# Fitting a minibinder to a polyketide cyclase family protein

The binder covers a largely nonpolar surface made of a helical stretch, neighboring strands and loops, with arginines at its margins. This surface belongs to the target, a polyketide cyclase/dehydrase/lipid transport protein from *Rudaeicoccus suwonensis*.

Target sequence: MLGSVKPLVVQAYSTASVDRLWEVVTDWNRHGSYFPLTTMRIEPGAPGVGQEFAGTTAVGPVRFVDSMVVTQWQPPGRDGCFAIRKTGRLLAGTATVRVQPEGDGSRITWTTDAGPRPQWLGRIVAPVSRVAGRLIYGRVVTGMAKAAARDD

Starting binder, 89 residues: DRELLRRLVKALFRVVEVAEDGDSSREERQEARRSLARAVRRVLERADDDDEDDEFKFAVILLLIEAAQVSPEVGRLLARELEKALRRR

Co-folded model of the target and the binder:
């Protein structure tokens, strides 16, 4: 269980508006362009709570499927926020993404409190997962922030 | 099983470490890659045994996927080792 591990938090600033940043971060089909080696599958349905999707990451013949469901959905009035819960066999936990006005632009904050289900596995992989997570998600939020700014 | 996973973690860190070090020699990079290839083969051989330990398989998959997402060089090496293992039908 992941109870003793601190959540991973990454942030990025964008010159884009909050509304534009929200459009970018909630376009599930584009998520594969930010996460290396990953393709997305989106289950039919409207955006919002209950929306299901999965990312499949592949290395050679090996595939890893990370399934999730939206559990919170608050499009921007001022701030936007959505949350997801992991629904697959390998990972448990949640993630939350917020977009907020900041200066003349906006800020994305991505919080992930997730990890492998068996606790001993978490301890062994933690050094790799901690570094990898910060680098991967840091690149993701930076990429999304840049993409939002370019489309303006 | 845990020792095999720890050795894989150490080999993964070593490959990344020498790749990020501009002063590393060709020999150091090659040795790190060989060490990783050996660690990968060992964990794949263990995973190819009886399917009694799904957690070990999940650990291997997670480590390989995360490493490949961080480093394209590591991803290519892992893909080659995985393809070799698959060819052993």
């Amino acid at each position: 269980m992941l109870g003793s591990v601190k959540p991973l938090v990454v942030q990025a600033y964008s010159t884009a508006s909050v509304d534009r940043l929200w459009e970018v971060v909630t376009d599930w089909n584009r998520h594969g362009s930010y996460f290396p080696l990953t393709t997305m599958r989106i289950e039919p349905g409207a955006p919002g709570v209950g929306q299901e999707f999965a990312g499949t990451t592949a290395v050679g013949p090996v595939r890893f499927v990370d399934s999730m469901v939206v559990t919170q959905w608050q499009p921007p009035g001022r701030d936007g926020c959505f949350a997801i819960r992991k629904t697959g066999r390998l990972l448990a936990g949640t993630a939350t993404v917020r977009v907020q006005p900041e200066g003349d632009g906006s800020r994305i904050t991505w919080t992930t409190d997730a990890g492998p289900r068996p606790q001993w596995l978490g301890r062994i992989v933690a050094p790799v997962s901690r570094v990898a997570g910060r680098l991967i998600y840091g690149r993701v939020v930076t990429g999304m922030a840049k993409a939002a700014a370019r489309d303006d | 099983d845990r020792e095999l996973l720890r050795r894989l973690v150490k080999a993964l860190f070593r490959v990344v470490e020498v790749a990020e070090d501009g002063d590393s020699s060709r020999e150091e990079r090659q040795e790190a890659r060989r060490s990783l290839a050996r660690a990968v083969r060992r964990v794949l051989e263990r995973a190819d045994d009886d399917d009694e330990d799904d957690e070990f398989k999940f650990a291997v998959i997670l480590l390989l996927i995360e490493a490949a997402q961080v480093s394209p060089e590591v991803g290519r090496l892992l893909a080659r080792e995985l393809e070799k293992a698959l060819r052993r039908r």

The binder's third helix makes most of the contacts, flanked by its first and fourth. Each trial edits the reference, meaning the best binder so far. All structures and binding outcomes here are computed rather than measured, and may be mistaken.

## The third helix

The first trial puts glutamine in place of Val70, which rests against target Ala132 and Ile136 while its backbone hydrogen-bonds to target Arg139. With glutamine introduced, predicted affinity falls sharply, so valine stays. No reliable bound arrangement emerges. A longer, polar side chain probably fits this nonpolar patch poorly.

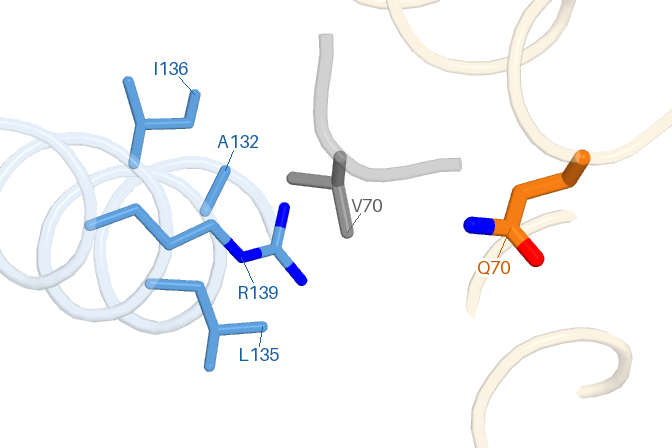
Glutamine (orange) in place of Val70 (gray), laid onto the earlier design's pose, with target Ala132, Leu135, Ile136 and Arg139 in blue. These views use one predicted model apiece and draw its polar contacts as dashes; the description keeps to bonds found in a majority of the models.

Next comes arginine in place of Gln69, which contacts target Pro36, Thr57 and Ile136 and hydrogen-bonds to the target's Thr38 and Pro36 backbone. The prediction is a steep decline from the reference, and the edit is dropped. The binder can no longer be placed with confidence, perhaps because a long, charged side chain cannot reproduce the amide's hydrogen bonds in the same space.

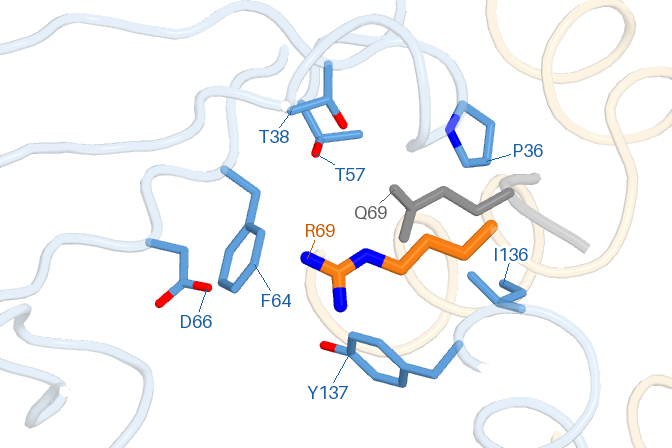
Arginine in place of Gln69, with target Pro36, Thr38, Thr57 and Ile136.

One trial combines aspartate in place of Glu55 with glutamine in place of Ile65. Glu55 touches target Pro118 and hydrogen-bonds to target Trp120, while Ile65 lies across target Thr57, Ala58, Val59 and Phe64. The binder bearing both is predicted to underperform the reference badly and is set aside. Its placement is uncertain. Burying an amide against the strands could be costly, though this trial cannot separate the edits.

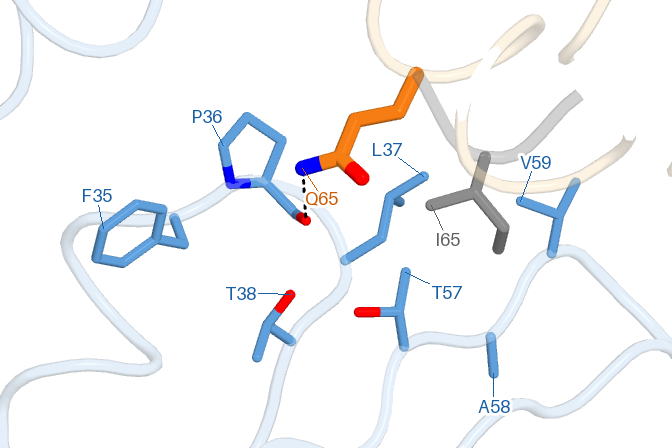
Glutamine in place of Ile65, with target Thr57, Ala58 and Val59.

With glycine in place of Ala59, which leans on target Leu121, the binder is expected to grip the target better, and it becomes the reference. Glycine hardly reaches that leucine, but the first helix's contacts change. Binder Val9, Leu12 and Val16 gain target Ile124, Val128 and Val131 respectively, while binder Leu5 loses Ile124 and binder Phe13 loses Val128. Removing a methyl group may let the helices settle together more comfortably.

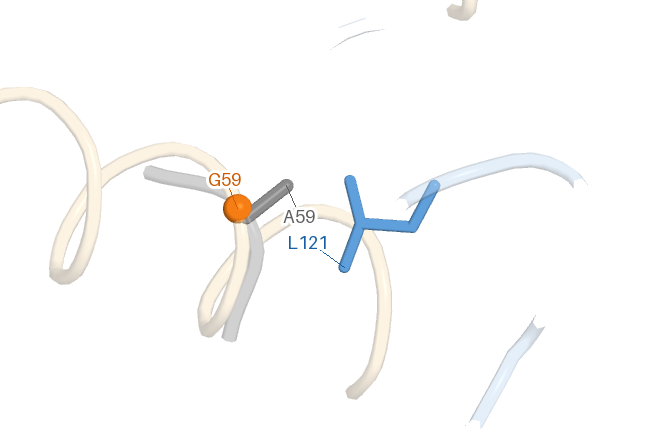
Glycine in place of Ala59, with target Leu121.

The next variant carries threonine in place of Gly59 and glutamate in place of Ala79, a fourth-helix residue that grazes target Val59 and Gly60. Its modelled binding is far weaker than the reference's, and neither edit is kept. No dependable complex forms in the model. Threonine might crowd the target helix, or glutamate might bring charge too near a nonpolar surface.

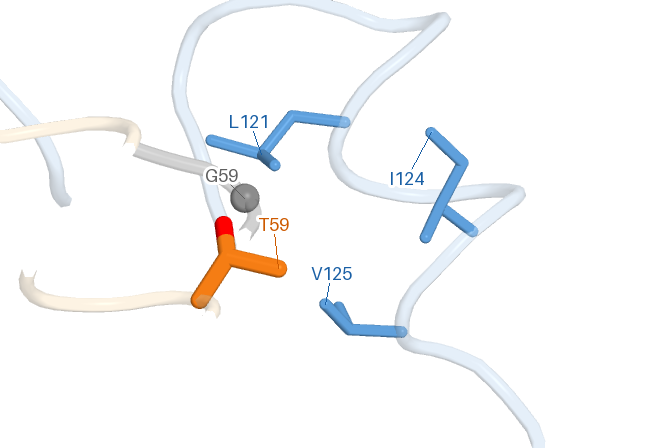
Threonine in place of Gly59, with target Leu121, Ile124 and Val125.

## The target's loops

Here glutamate in place of Arg2 accompanies arginine in place of Phe58. Arg2 lies against target Trp120 and Ile124, and Phe58 nestles among target Phe64, Leu90, Leu91, Pro116 and Leu121. With both introduced, predicted affinity holds steady, and the reference stands. Glu2 keeps the same partners, Arg58 retains only Leu90, and binder Leu62 picks up Leu91. The aromatic ring seems less valuable than its many neighbors suggest.

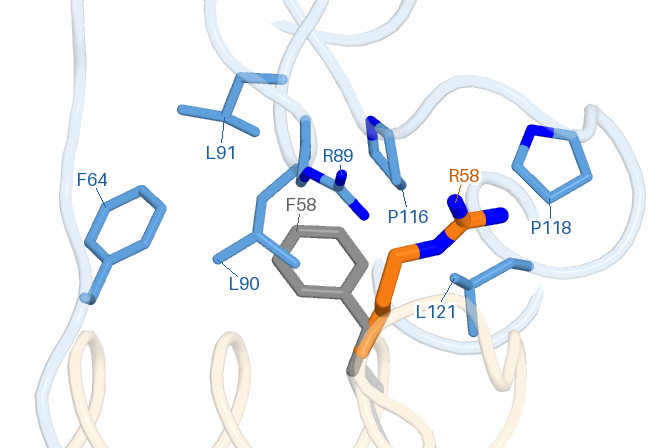
Arginine in place of Phe58, with target Phe64, Arg89, Leu90, Leu91 and Pro116.

Aspartate in place of Phe58 removes the same ring from the same nonpolar cluster. The prediction is an improvement, making this the new reference. Asp58 touches target Leu90 and forms a salt bridge with target Arg89, suggesting that negative charge suits this loop. Binder Phe13 regains target Val128, while the contacts recently gained by binder Val9, Leu12 and Val16 disappear.

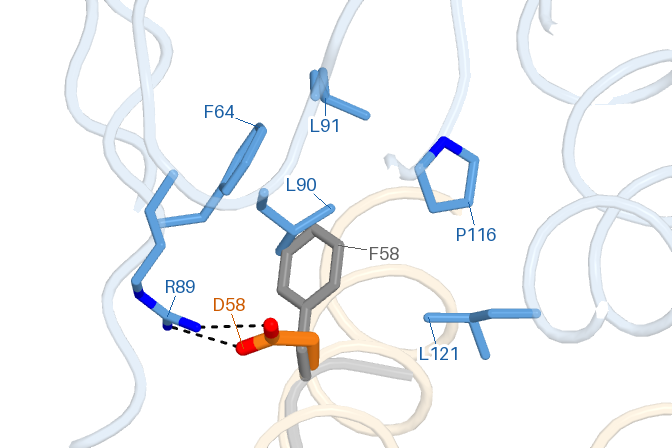
Aspartate in place of Phe58, with target Phe64, Arg89, Leu90 and Leu91.

The following trial puts leucine in place of Ala68, which sits on target Val59. This binder is predicted to perform like the reference, so alanine remains. Leucine reaches target Pro36, and binder Leu64 gains strand contacts, but binder Ile65 loses some and binder Gln69 loses its hydrogen bond to the Pro36 backbone. The gains and losses plausibly cancel.

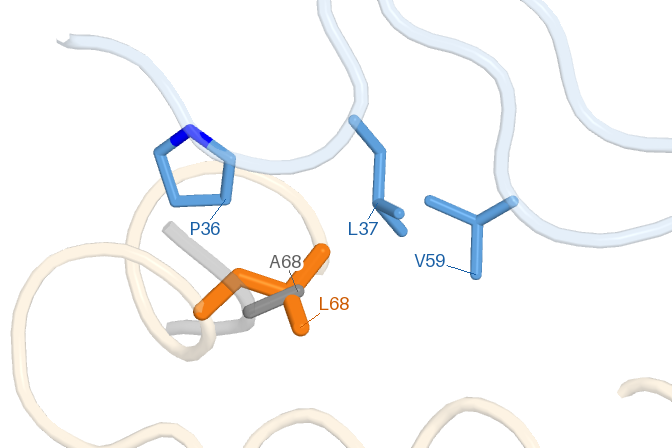
Leucine in place of Ala68, with target Pro36, Leu37 and Val59.

## The target's helical face

With alanine in place of Leu5, which presses against target Trp120, the binder is expected to grip far worse, and leucine is retained. Ala5 only brushes target Ile124, and binder Ile65 loses target Ala58. A methyl group is probably too short to cover the tryptophan's broad ring.

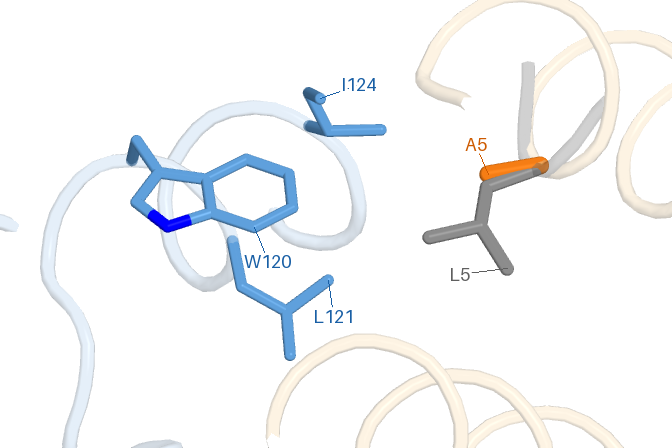
Alanine in place of Leu5, with target Trp120, Leu121 and Ile124.

Another variant has alanine in place of both Val9 and Val70. The former touches target Val128, and the latter target Ala132, Ile136 and Arg139. Its computed binding is stronger than the reference's, and both edits carry forward. Ala9 makes little contact, while Ala70 meets target Ala132 and Leu135 and keeps the backbone hydrogen bond. Binder Glu20 gains a salt bridge with target Arg139. Smaller side chains may allow a closer approach, though neither edit can be credited alone.

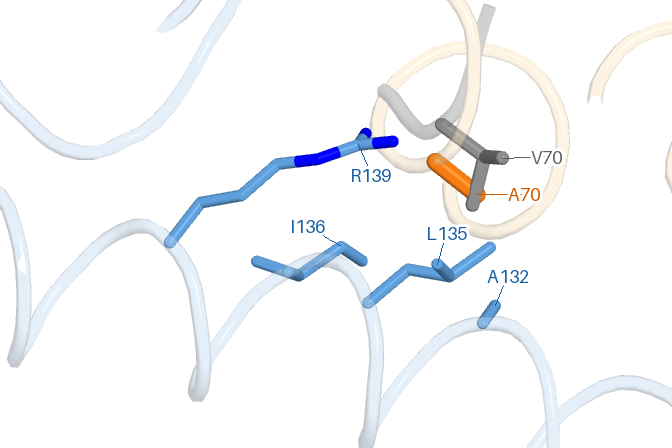
Alanine in place of Val70, with target Ala132, Leu135, Ile136 and Arg139.

Next is arginine in place of Leu63, which contacts target Val125 and Val128. With it introduced, predicted affinity drops steeply, and the edit is discarded. Arginine keeps Val125 and hydrogen-bonds to target Ser129, but the binder shifts, and its Ile61 and Ile65 lose strand contacts. The new bond probably cannot repay the cost of placing charge among valines.

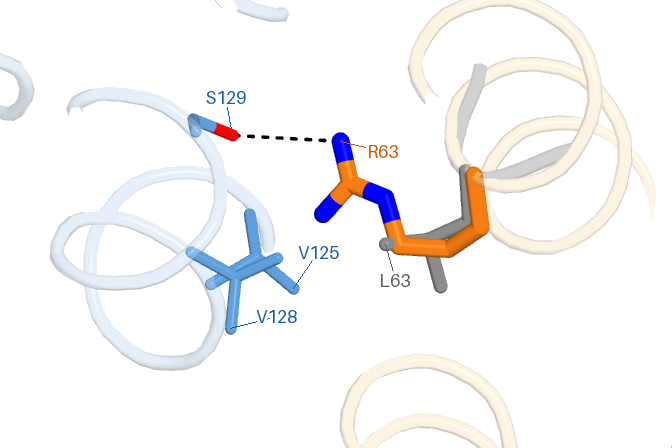
Arginine in place of Leu63, with target Val125, Val128 and Ser129.

## The rim and center of the interface

Methionine in place of Ala79 lengthens a side chain that scarcely reaches target Val59 and Gly60. The prediction shows no real departure from the reference, which is kept. Methionine now rests on both residues, and binder Glu20 touches target Leu135. The contacts do not explain why this extra packing brings no benefit.

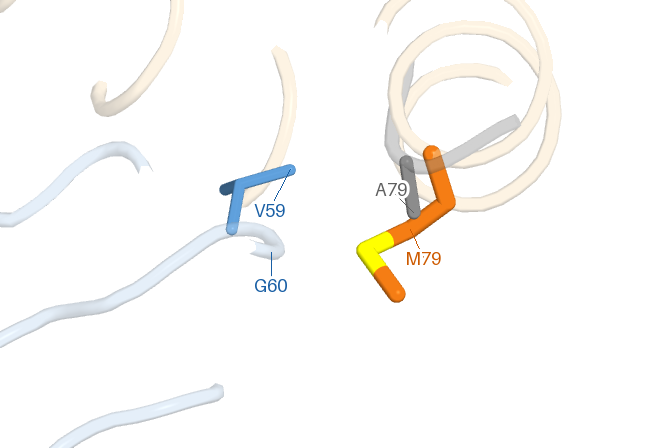
Methionine in place of Ala79, with target Val59 and Gly60.

Glutamate in place of Arg7, which has no stable target partner, is paired with aspartate in place of Glu55, the neighbor of target Pro118 and Trp120. The binder bearing them is predicted to match the reference and is not adopted. Asp55 still touches Trp120 but loses the hydrogen bond and Pro118. This tolerance suggests that glutamine at binder position 65 caused the earlier setback, although the surrounding design has since changed.

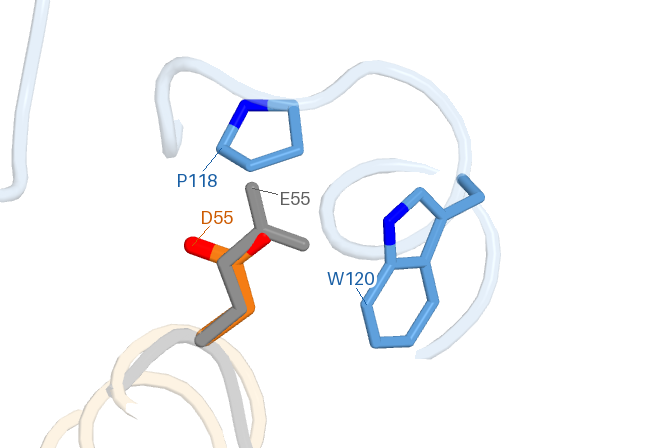
Aspartate in place of Glu55, with target Pro118 and Trp120.

The next edits are tryptophan in place of Arg2, beside target Trp120 and Ile124, and lysine in place of Glu20, the partner of target Arg139. With these, the binder is expected to grip worse, and both are dropped. Trp2 keeps the same neighbors, but Lys20 finds no lasting contact and binder Leu5 loses Trp120. Either the broken salt bridge or the disturbed leucine could be responsible.

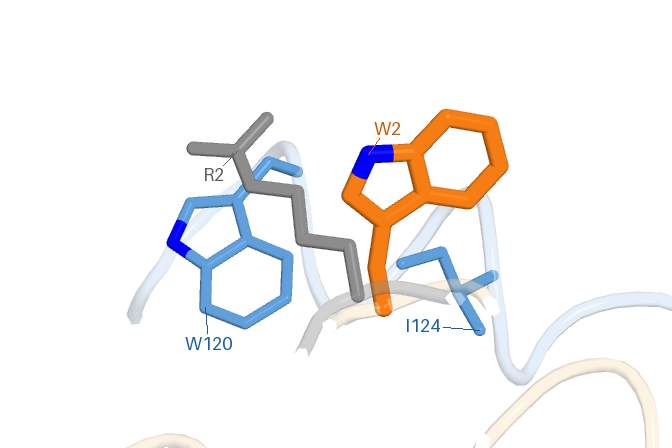
Tryptophan in place of Arg2, with target Trp120 and Ile124.

Threonine in place of Leu64, which skims target Val59 and Val62, comes with tyrosine in place of Gln69, the hydrogen-bond partner of target Pro36 and Thr38. This variant's modelled binding is much weaker, leaving the reference unchanged. Thr64 meets both valines. Tyr69 touches target Phe35 and Ile136 and hydrogen-bonds to target Thr57 and, through its backbone, Arg139. Losing glutamine's own bonds is a likely cause, consistent with the arginine trial at position 69, but threonine may contribute.

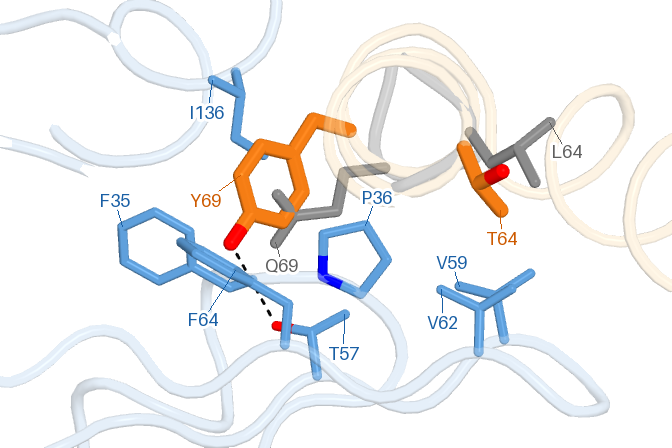
Tyrosine in place of Gln69 and threonine in place of Leu64, with target Phe35, Thr57, Val59, Val62 and Ile136.

Glutamate in place of Asp58 extends the acid that pairs with target Arg89 and touches target Leu90. With it introduced, predicted affinity is about unchanged, so aspartate stays. Glu58 keeps Leu90 but lacks the salt bridge. Negative charge near the arginine may therefore matter more than an exact pairing.

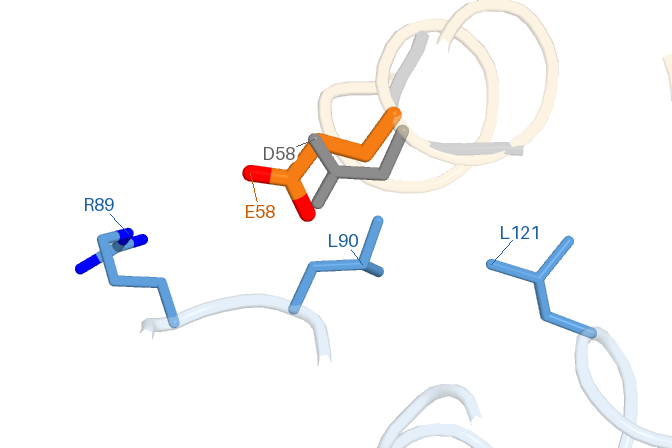
Glutamate in place of Asp58, with target Arg89, Leu90 and Leu121.

Three edits come together: isoleucine in place of Val16, glycine in place of Asp23 and methionine in place of Leu63. Val16 grazes target Leu135, Asp23 lies in a loop without stable target contact, and Leu63 meets target Val125 and Val128. The prediction is an improvement over the reference, and all three are kept. Ile16 reaches target Val131, Gly23 stays uninvolved, and Met63 holds both valines. Larger or more flexible nonpolar side chains may fit this face better, but the individual contributions are unknown.

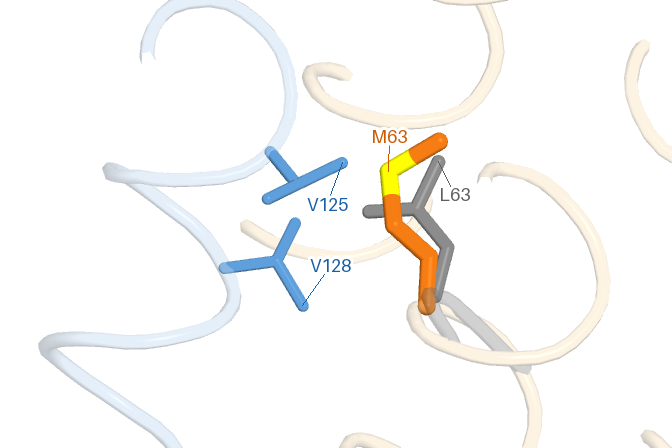
Methionine in place of Leu63, with target Val125 and Val128.

## The whole interface

This last variant is the best overall, with a confidently modelled interface and far better predicted binding than the start. It carries Ala9, Ile16, Gly23, Asp58, Gly59, Met63 and Ala70.

Final binder: DRELLRRLAKALFRVIEVAEDGGSSREERQEARRSLARAVRRVLERADDDDEDDEFKDGVILMLIEAAQASPEVGRLLARELEKALRRR

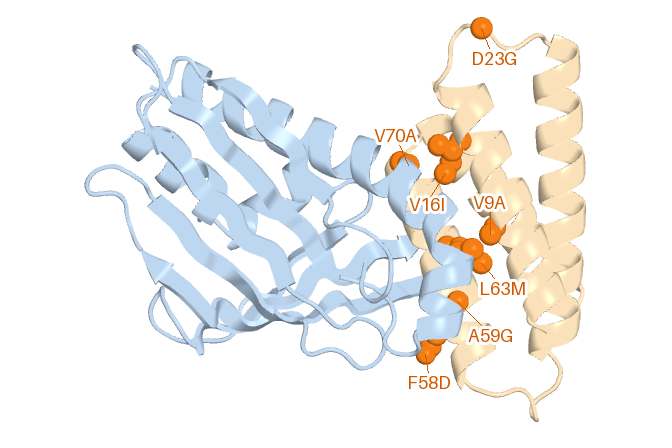
The final complex, with the target pale blue, the binder pale orange and side chains that differ from the start as orange spheres.

The predictions favor a binder with a nonpolar contact surface: Leu5 on target Trp120, leucine or methionine at position 63 against the helical valines, and probably Ile65 across the strands. The favored polar partners are Gln69 for target Pro36 and Thr38, an acid at position 58 near target Arg89 and, less certainly, Glu20 opposite target Arg139. Small residues appear to suit binder positions 59 and 70. The predictions argue against trimming binder Leu5 to alanine, replacing its Gln69 with something bulkier, or placing arginine at position 63 or a longer polar side chain at position 70.